Designing a minibinder for a diatom polyketide cyclase domain

A phenylalanine stands out from one helix of this target, close to a loop carrying a tryptophan and a tyrosine. The target is a polyketide cyclase / dehydrase and lipid transport domain containing protein from Nitzschia inconspicua, and the binder has 66 residues, with two helices joined by an acidic loop. The structures, and the direction of every change in binding, are computed predictions that no measurement has confirmed.

Target sequence: MSKVQKSTLYYPDRAPVRLQLEVDLQSSPEDVWKALLDYPSWPKWFPNVKSCFETTPLPKVADNNPSYPLGSTRRIDIGGVVFDEEIIAYDDGSSLNDKERQPKVWAFSVYETSQPILNCAVERVVLEPLYKENDESGTTVVGTRVRYAGGMDVVWYLPFLKPILKRNMNQAWKQGLERLDQYISMQQNK

Starting binder: DDEEDEKVEEMIKKLREELLKFLKNFSGDDDDDDSDDEIKERFLKLFNANEDLIKLAFRKEVEEKR

Modelled complex:
């Protein structure tokens, strides 16, 4: 395993390689949130994922209170390369006074990989509720806007990976989120 | 010196093999043998063009672990 420098929620805005995309889903923000955190389901909807599971050590969550998922870790195998990632931002909107209007925020930072390809990588996912247009009540949620931002610093001796990873990550997240919407719909019809 | 060079060459061989596999799988192209050969050819060209840089990085890693 190769060590990767951890960074913050804001790294995707400053990284040498930056990727942003936005996808509107018909699934509710709560359903999308639950599905993103259901790591064993990732191979069913995210392209080329062989496995994804929590690796958080058993010791109790530290005394920074609502943050059990904050600081938790996962291992994901994409195309035969393993990434170990730590949750560095986790806000399901429940810690705010008006959680119905608040976006949900999820971000993770890679800290180890099976191949020496990255110095740093952070991905941020923000879920915003979509409301019915011309709804007099103004409270009918009809979907989710997913705002993804990815940032990475590729090792200096593999500069040709920069454009390749940017393109492939963009395609994977766009296709994956569309498939996720279908996956959630299928689970709900059971 | 010769033992270190052999170790670096094995590290490079492994990296090349795993990255080629990763990029083919990550691209998601299923049935097209011509596309697979094109991806392999482009990757190998780029990898070979940077091989001296990769060797330098791996020699440094081997020396630091001694």
């Amino acid at each position: 395993m190769s060590k990767v420098q951890k960074s913050t929620l804001y790294y995707p805005d400053r990284a040498p390689v930056r990727l942003q995309l936005e996808v509107d889903l018909q699934s509710s923000p709560e359903d999308v949130w639950k599905a993103l955190l259901d790591y064993p389901s990732w191979p069913k909807w995210f392209p080329n994922v062989k496995s994804c599971f929590e690796t958080t050590p058993l010791p109790k969550v530290a005394d920074n209170n609502p943050s059990y998922p904050l600081g938790s870790t996962r291992r994901i195998d994409i195309g035969g390369v393993v990434f170990d990632e730590e949750i560095i931002a986790y806000d399901d909107g429940s810690s705010l006074n008006d959680k119905e209007r608040q976006p949900k925020v999820w971000a993770f930072s890679v800290y180890e990989t099976s191949q020496p390809i990255l110095n740093c990588a952070v991905e941020r996912v923000v879920l915003e509720p979509l409301y019915k247009e011309n709804d007099e009540s103004g409270t009918t949620v009809v979907g989710t806007r997913v705002r993804y931002a990815g940032g990475m610093d590729v090792v200096w001796y593999l500069p040709f990976l920069k454009p390749i990873l940017k393109r492939n990550m963009n395609q994977a997240w766009k296709q994956g989120l569309e498939r996720l919407d279908q996956y959630i719909s299928m689970q709900q019809n059971k | 010196d010769d033992e270190e060079d052999e170790k670096v060459e094995e590290m490079i061989k492994k990296l090349r093999e795993e990255l080629l596999k990763f990029l083919k799988n990550f691209s998601g192209d299923d049935d097209d043998d011509d596309s697979d050969d094109e991806i392999k050819e482009r990757f190998l060209k780029l990898f070979n063009a940077n091989e001296d840089l990769i060797k330098l990085a791996f020699r440094k890693e081997v020396e630091e672990k001694r």

Each trial makes substitutions in the binder and is compared with the reference, the best design so far.

Trial 1. What comes of E18R+F26L+L56A+F58L? In the first helix, E18 touches target Q115, and F26 lies against target I78, N168, M169 and A172. In the second, L56 grazes target W156 and F58 meets target P116 and Y157.

Result: The variant is inferior by the score and is dropped. R18 still touches Q115, but L26 packs only against N168, and A56 and L58 make no lasting contact. Lost packing is a plausible cause, though no single substitution can be blamed.

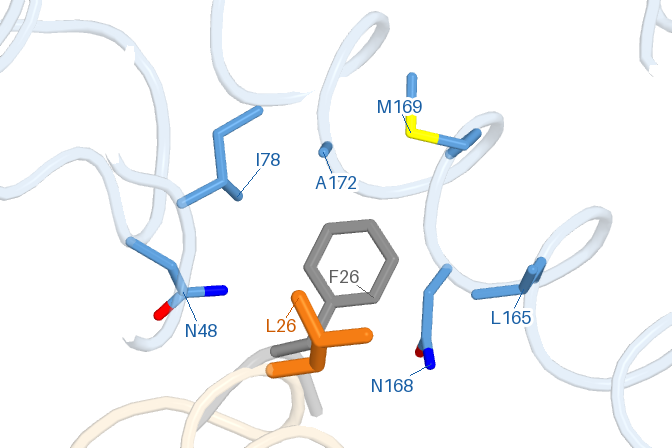
F26L beside target I78, N168, M169 and A172, with the old side chain gray, the new one orange and target residues blue. Each close-up shows one of several predicted models, with close polar atoms joined by dashes; only those that persist from model to model count as bonds in the text.

Trial 2. How does L15F+A57I fare? L15, in the first helix, rests on target P116, and A57, in the second, on target W156 and Y157.

Result: By the score it is far inferior, so the reference stays. F15 spreads over target Q115, P116, I117 and L158, and I57 keeps the alanine's partners. However, binder F26 loses its backbone hydrogen bond to target N48, and binder F58 leaves Y157. The added bulk may shift the helices.

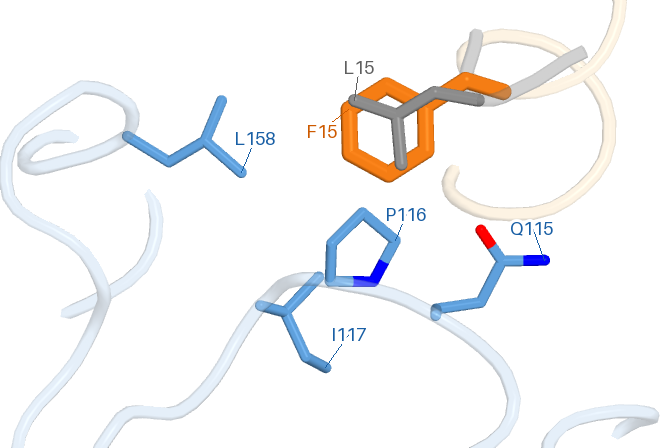
L15F with target Q115, P116, I117 and L158.

Trial 3. What about L15E+F47V+I54Y+A57E? L15 touches target P116. Along the second helix, F47 meets target F160, I54 meets Y157 and L158, and A57 meets W156 and Y157.

Result: This set is far inferior by the score and is discarded. No reliable binding arrangement emerges, so new contacts cannot be read. Two charges on largely nonpolar surfaces may be costly, as may the resized side chains.

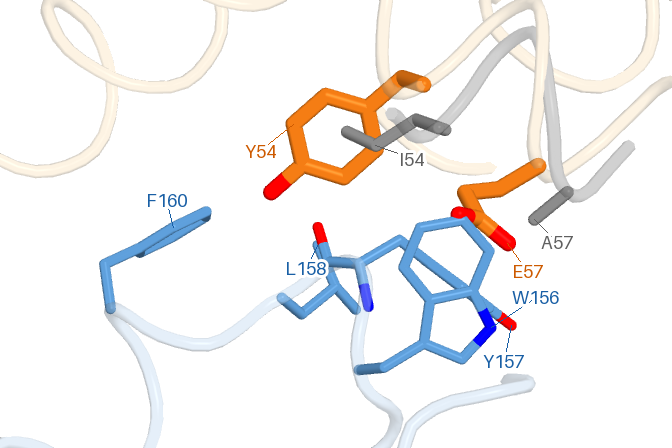
I54Y+A57E, overlaid on the reference pose, with target W156, Y157, L158 and F160.

Trial 4. Where does F22K+L23A+S27G+L46M lead? In the first helix, F22 contacts target I78, G79, V81 and L165, and L23 contacts target L161 and I164. Loop residue S27 brushes target N168, and L46, in the second helix, touches target F160.

Result: It leads to a design far inferior by the score, and the reference stands. The binder's placement becomes uncertain. Trading a ring for a charge while shortening its neighbour probably weakens a hydrophobic anchor.

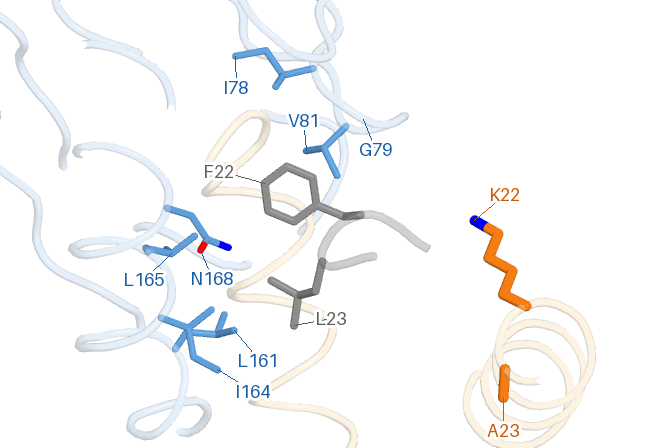
F22K+L23A, overlaid on the reference pose, with target I78, V81, L161, I164 and L165.

Trial 5. What does F26M do alone? F26 ends the first helix, packing against target I78, N168, M169 and A172, with a backbone hydrogen bond to target N48.

Result: Superior by the score, F26M becomes the reference. M26 lies against N48, I78 and N168 without that bond, while binder N25 gains one to the backbone of target G79. A flexible, unbranched side chain may fit this partly polar spot better than a rigid ring.

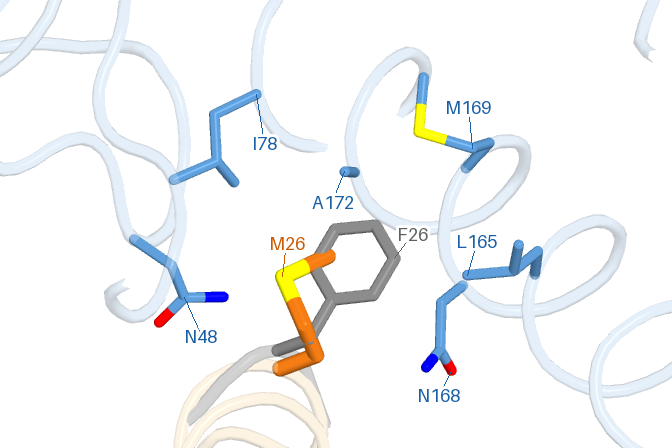
F26M among target N48, I78, N168, M169 and A172.

Trial 6. What follows from E18S+D30G+L46G+L53D? E18 touches target Q115, and loop residue D30 has no regular partner. In the second helix, L46 meets target F160, and L53 meets target W156 and Y157.

Result: The variant is superior by the score, and all four substitutions are carried forward. S18 hydrogen bonds to Q115, G30 stays free, G46 only grazes F160, and D53 still lies against both rings. The backbones of binder K21 and F22 gain hydrogen bonds to target N48. These polar contacts may outweigh the lost packing, but the credit cannot be divided.

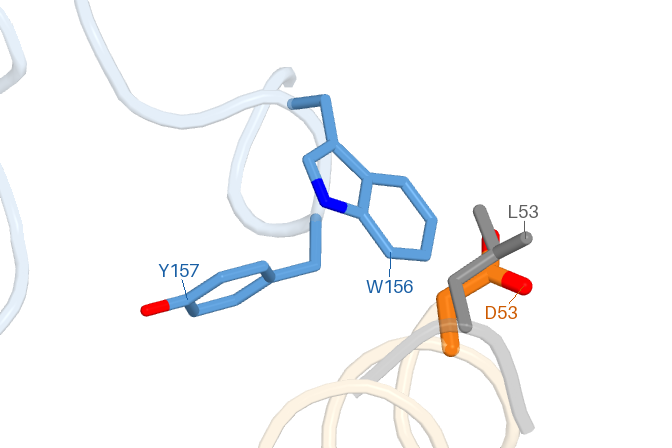
L53D beside target W156 and Y157.

Trial 7. How does the binder respond to L23Q+N50D? L23 packs against target I164, with a backbone hydrogen bond to target N168. N50, in the second helix, sits on target P159 and F160.

Result: The pair is far inferior by the score and is set aside. The model finds no convincing complex. Either an amide beside I164 or a charge beside F160 could be hard to shield from water.

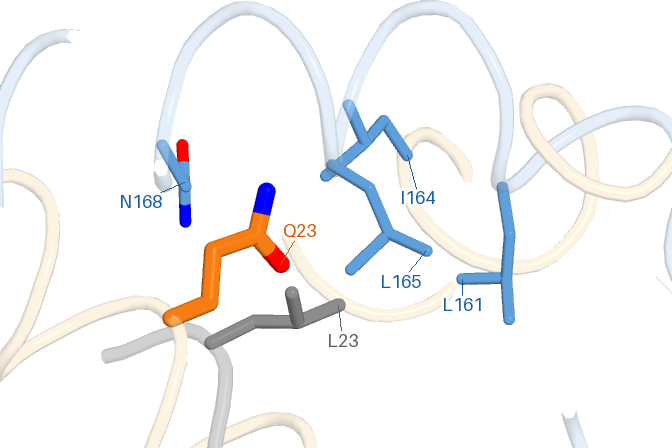
L23Q, overlaid on the reference pose, with target L161, I164, L165 and N168.

Trial 8. And L23K+D53V+A57V+F58N? L23 touches target I164. In the second helix, D53 meets target W156 and Y157, A57 meets Y157, and F58 meets target P116.

Result: Far inferior by the score, this set is not kept. It yields no dependable pose. Lysine in place of a packed leucine is a suspect, but so are the valines, which suit helices poorly, and the lost ring.

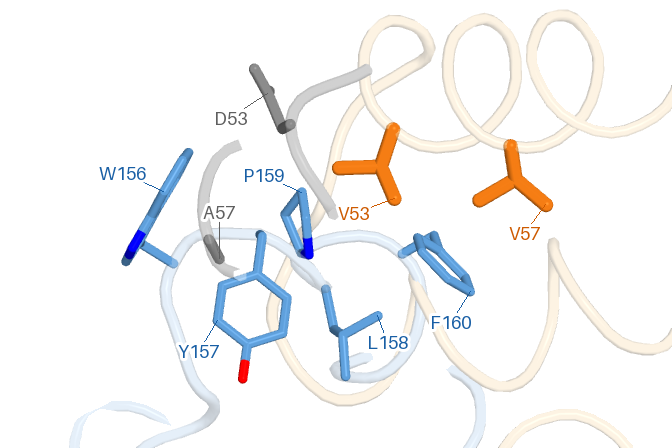
D53V+A57V, overlaid on the reference pose, with target W156, Y157 and L158.

Trial 9. What is the effect of F22Y+I39V? F22 lies against target I78, V81, F83 and L165, and I39, in the second helix, against target R167.

Result: The two designs are about level by the score, so the reference is retained. Y22 touches target I78, G79, V81 and L165, while V39 hardly reaches R167. Backbone hydrogen bonding to target N48 passes from binder K21 and F22 to N25. Keeping an aromatic ring probably preserves the essential packing.

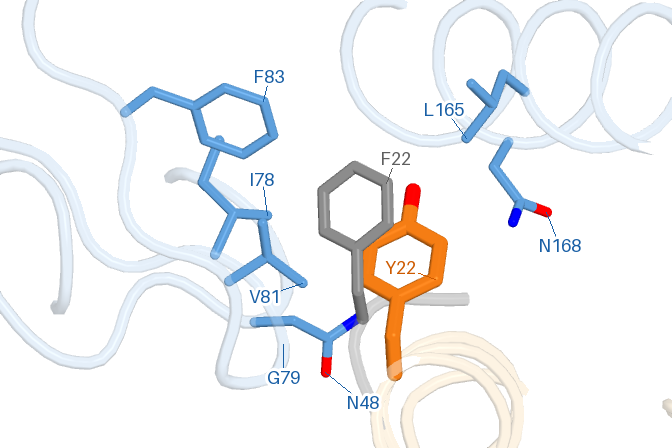
F22Y with target I78, G79, V81, F83 and L165.

Trial 10. What happens with F47M+A57S? On the second helix, F47 touches target F160 and A57 touches target Y157.

Result: There is little difference by the score, and neither is adopted. Both new residues keep the same partners. Methionine apparently supplies enough nonpolar surface, and serine is nearly as small as alanine.

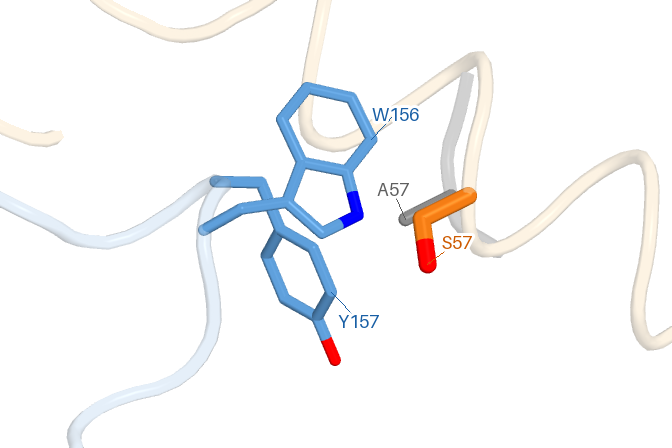
A57S next to target W156 and Y157.

Trial 11. How does G28V+D34M compare? Both lie in the binder's loop, where G28 skims target Q175 and D34 has no stable partner.

Result: This pair is superior by the score and joins the reference. V28 packs against target Q171, A172 and Q175, M34 packs against target R167, and both form backbone hydrogen bonds to R167. Binder S18 lets go of target Q115. Nonpolar side chains can cover the carbon stems of arginine and glutamine, which may fasten the loop to this target helix.

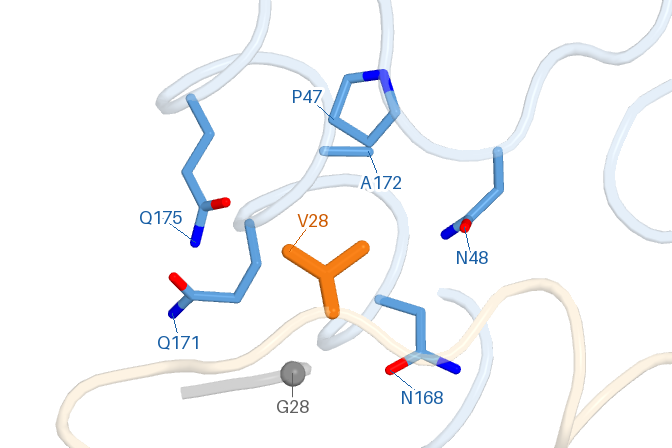
G28V, with the old binder overlaid on the new pose, near target Q171, A172 and Q175.

Trial 12. What does D29P bring? Loop residue D29 hydrogen bonds through its backbone to target Q175.

Result: It is roughly equal by the score, and D29 stays. P29 keeps the bond, suggesting that this contact has no need of the acidic side chain.

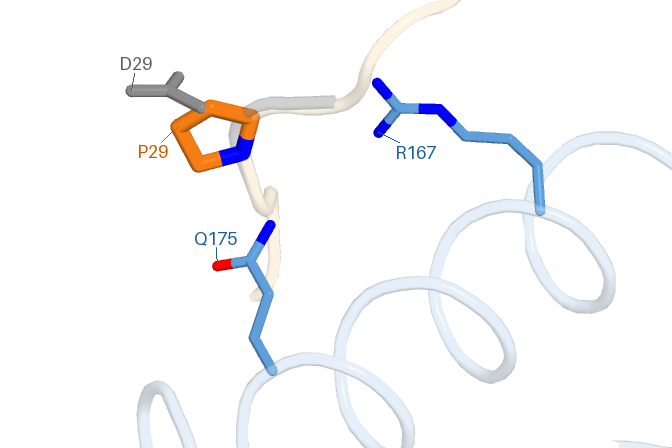
D29P near target R167 and Q175.

Trial 13. What should we expect of F22T+L23M+F43W+N50V? F22 touches target G79, V81 and L165, and L23 touches target I164. In the second helix, F43 meets target F160 and L161, and N50 meets target P159 and F160.

Result: By the score the variant is far inferior, and it is dropped. T22 reaches only V81, M23 has no lasting contact, and binder L19 leaves target Q115 and I117. W43 adds I164 and V50 keeps its partners, which seemingly cannot offset the loosened first helix.

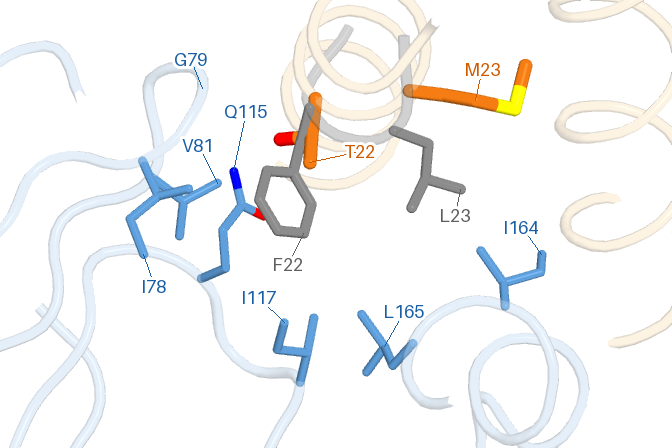
F22T+L23M with target G79, V81, I164 and L165.

Trial 14. How does K45R+N50H turn out? Both are in the second helix, K45 with no regular target partner and N50 against target P159 and F160.

Result: It is comparable by the score, leaving the reference in place. R45 remains unengaged and H50 touches the same two residues, so the interface seems little altered.

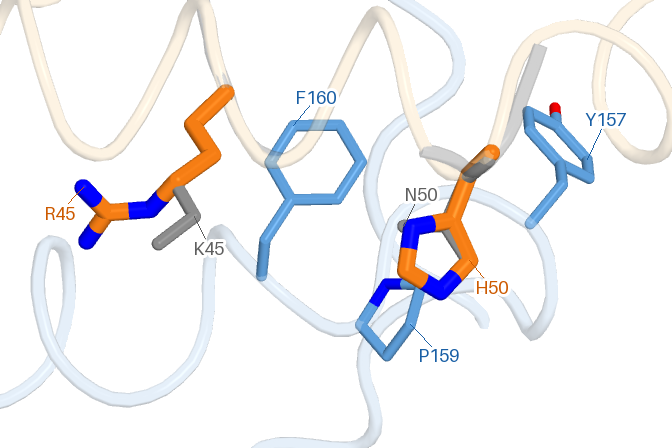
K45R+N50H with target Y157, P159 and F160.

Trial 15. What does N50H do by itself? The asparagine again starts against target P159 and F160.

Result: The score is about unchanged, and N50 remains. Histidine keeps both contacts, suggesting that either polar side chain can serve here and that K45R masked nothing substantial.

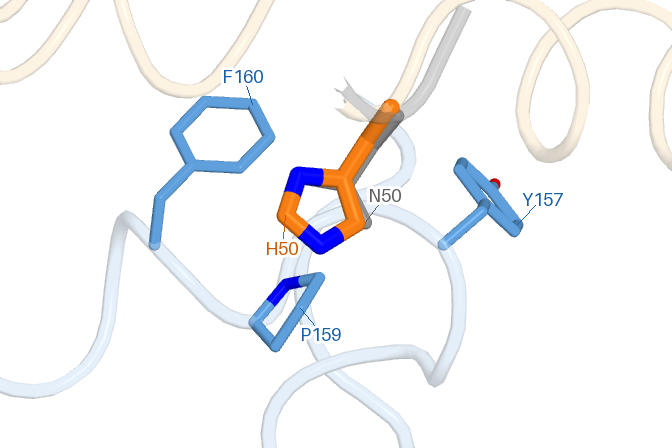
N50H beside target Y157, P159 and F160.

The best design is that of trial 11, carrying E18S+F26M+G28V+D30G+D34M+L46G+L53D. It is far superior to the start by the score, and its interface is predicted with confidence.

Final binder: DDEEDEKVEEMIKKLRESLLKFLKNMSVDGDDDMSDDEIKERFLKGFNANEDDIKLAFRKEVEEKR

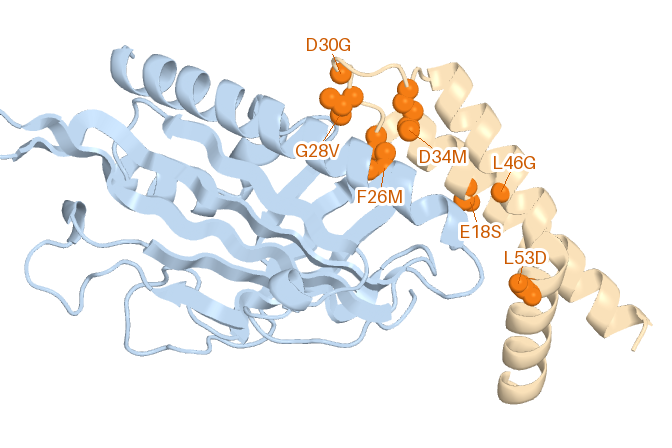
The whole final complex, with the target pale blue, the binder pale orange and side chains that differ from the start as orange spheres.

What, then, does this target want? The predictions favor a hydrophobic first helix: leucines at 15 and 19 facing target P116, I117 and L158, an aromatic ring at 22 against target V81 and L165, and leucine at 23 against target I164. At 26, near target N48 and N168, they prefer methionine to phenylalanine. In the loop, they favor V28 and M34 together along target R167 to Q175, supported by backbone hydrogen bonds and a salt bridge from binder D32 to R167.

On the second helix, the models surround target F160 with F43, phenylalanine or methionine at 47, and asparagine or histidine at 50. Target W156, Y157 and L158 are met by I54, a small residue at 57 and an aspartate accommodated at 53. The predictions argue against losing the ring at 22, replacing L23, adding bulk or charge at 15 and 57, and trimming F58, though each of these was tested only alongside other substitutions.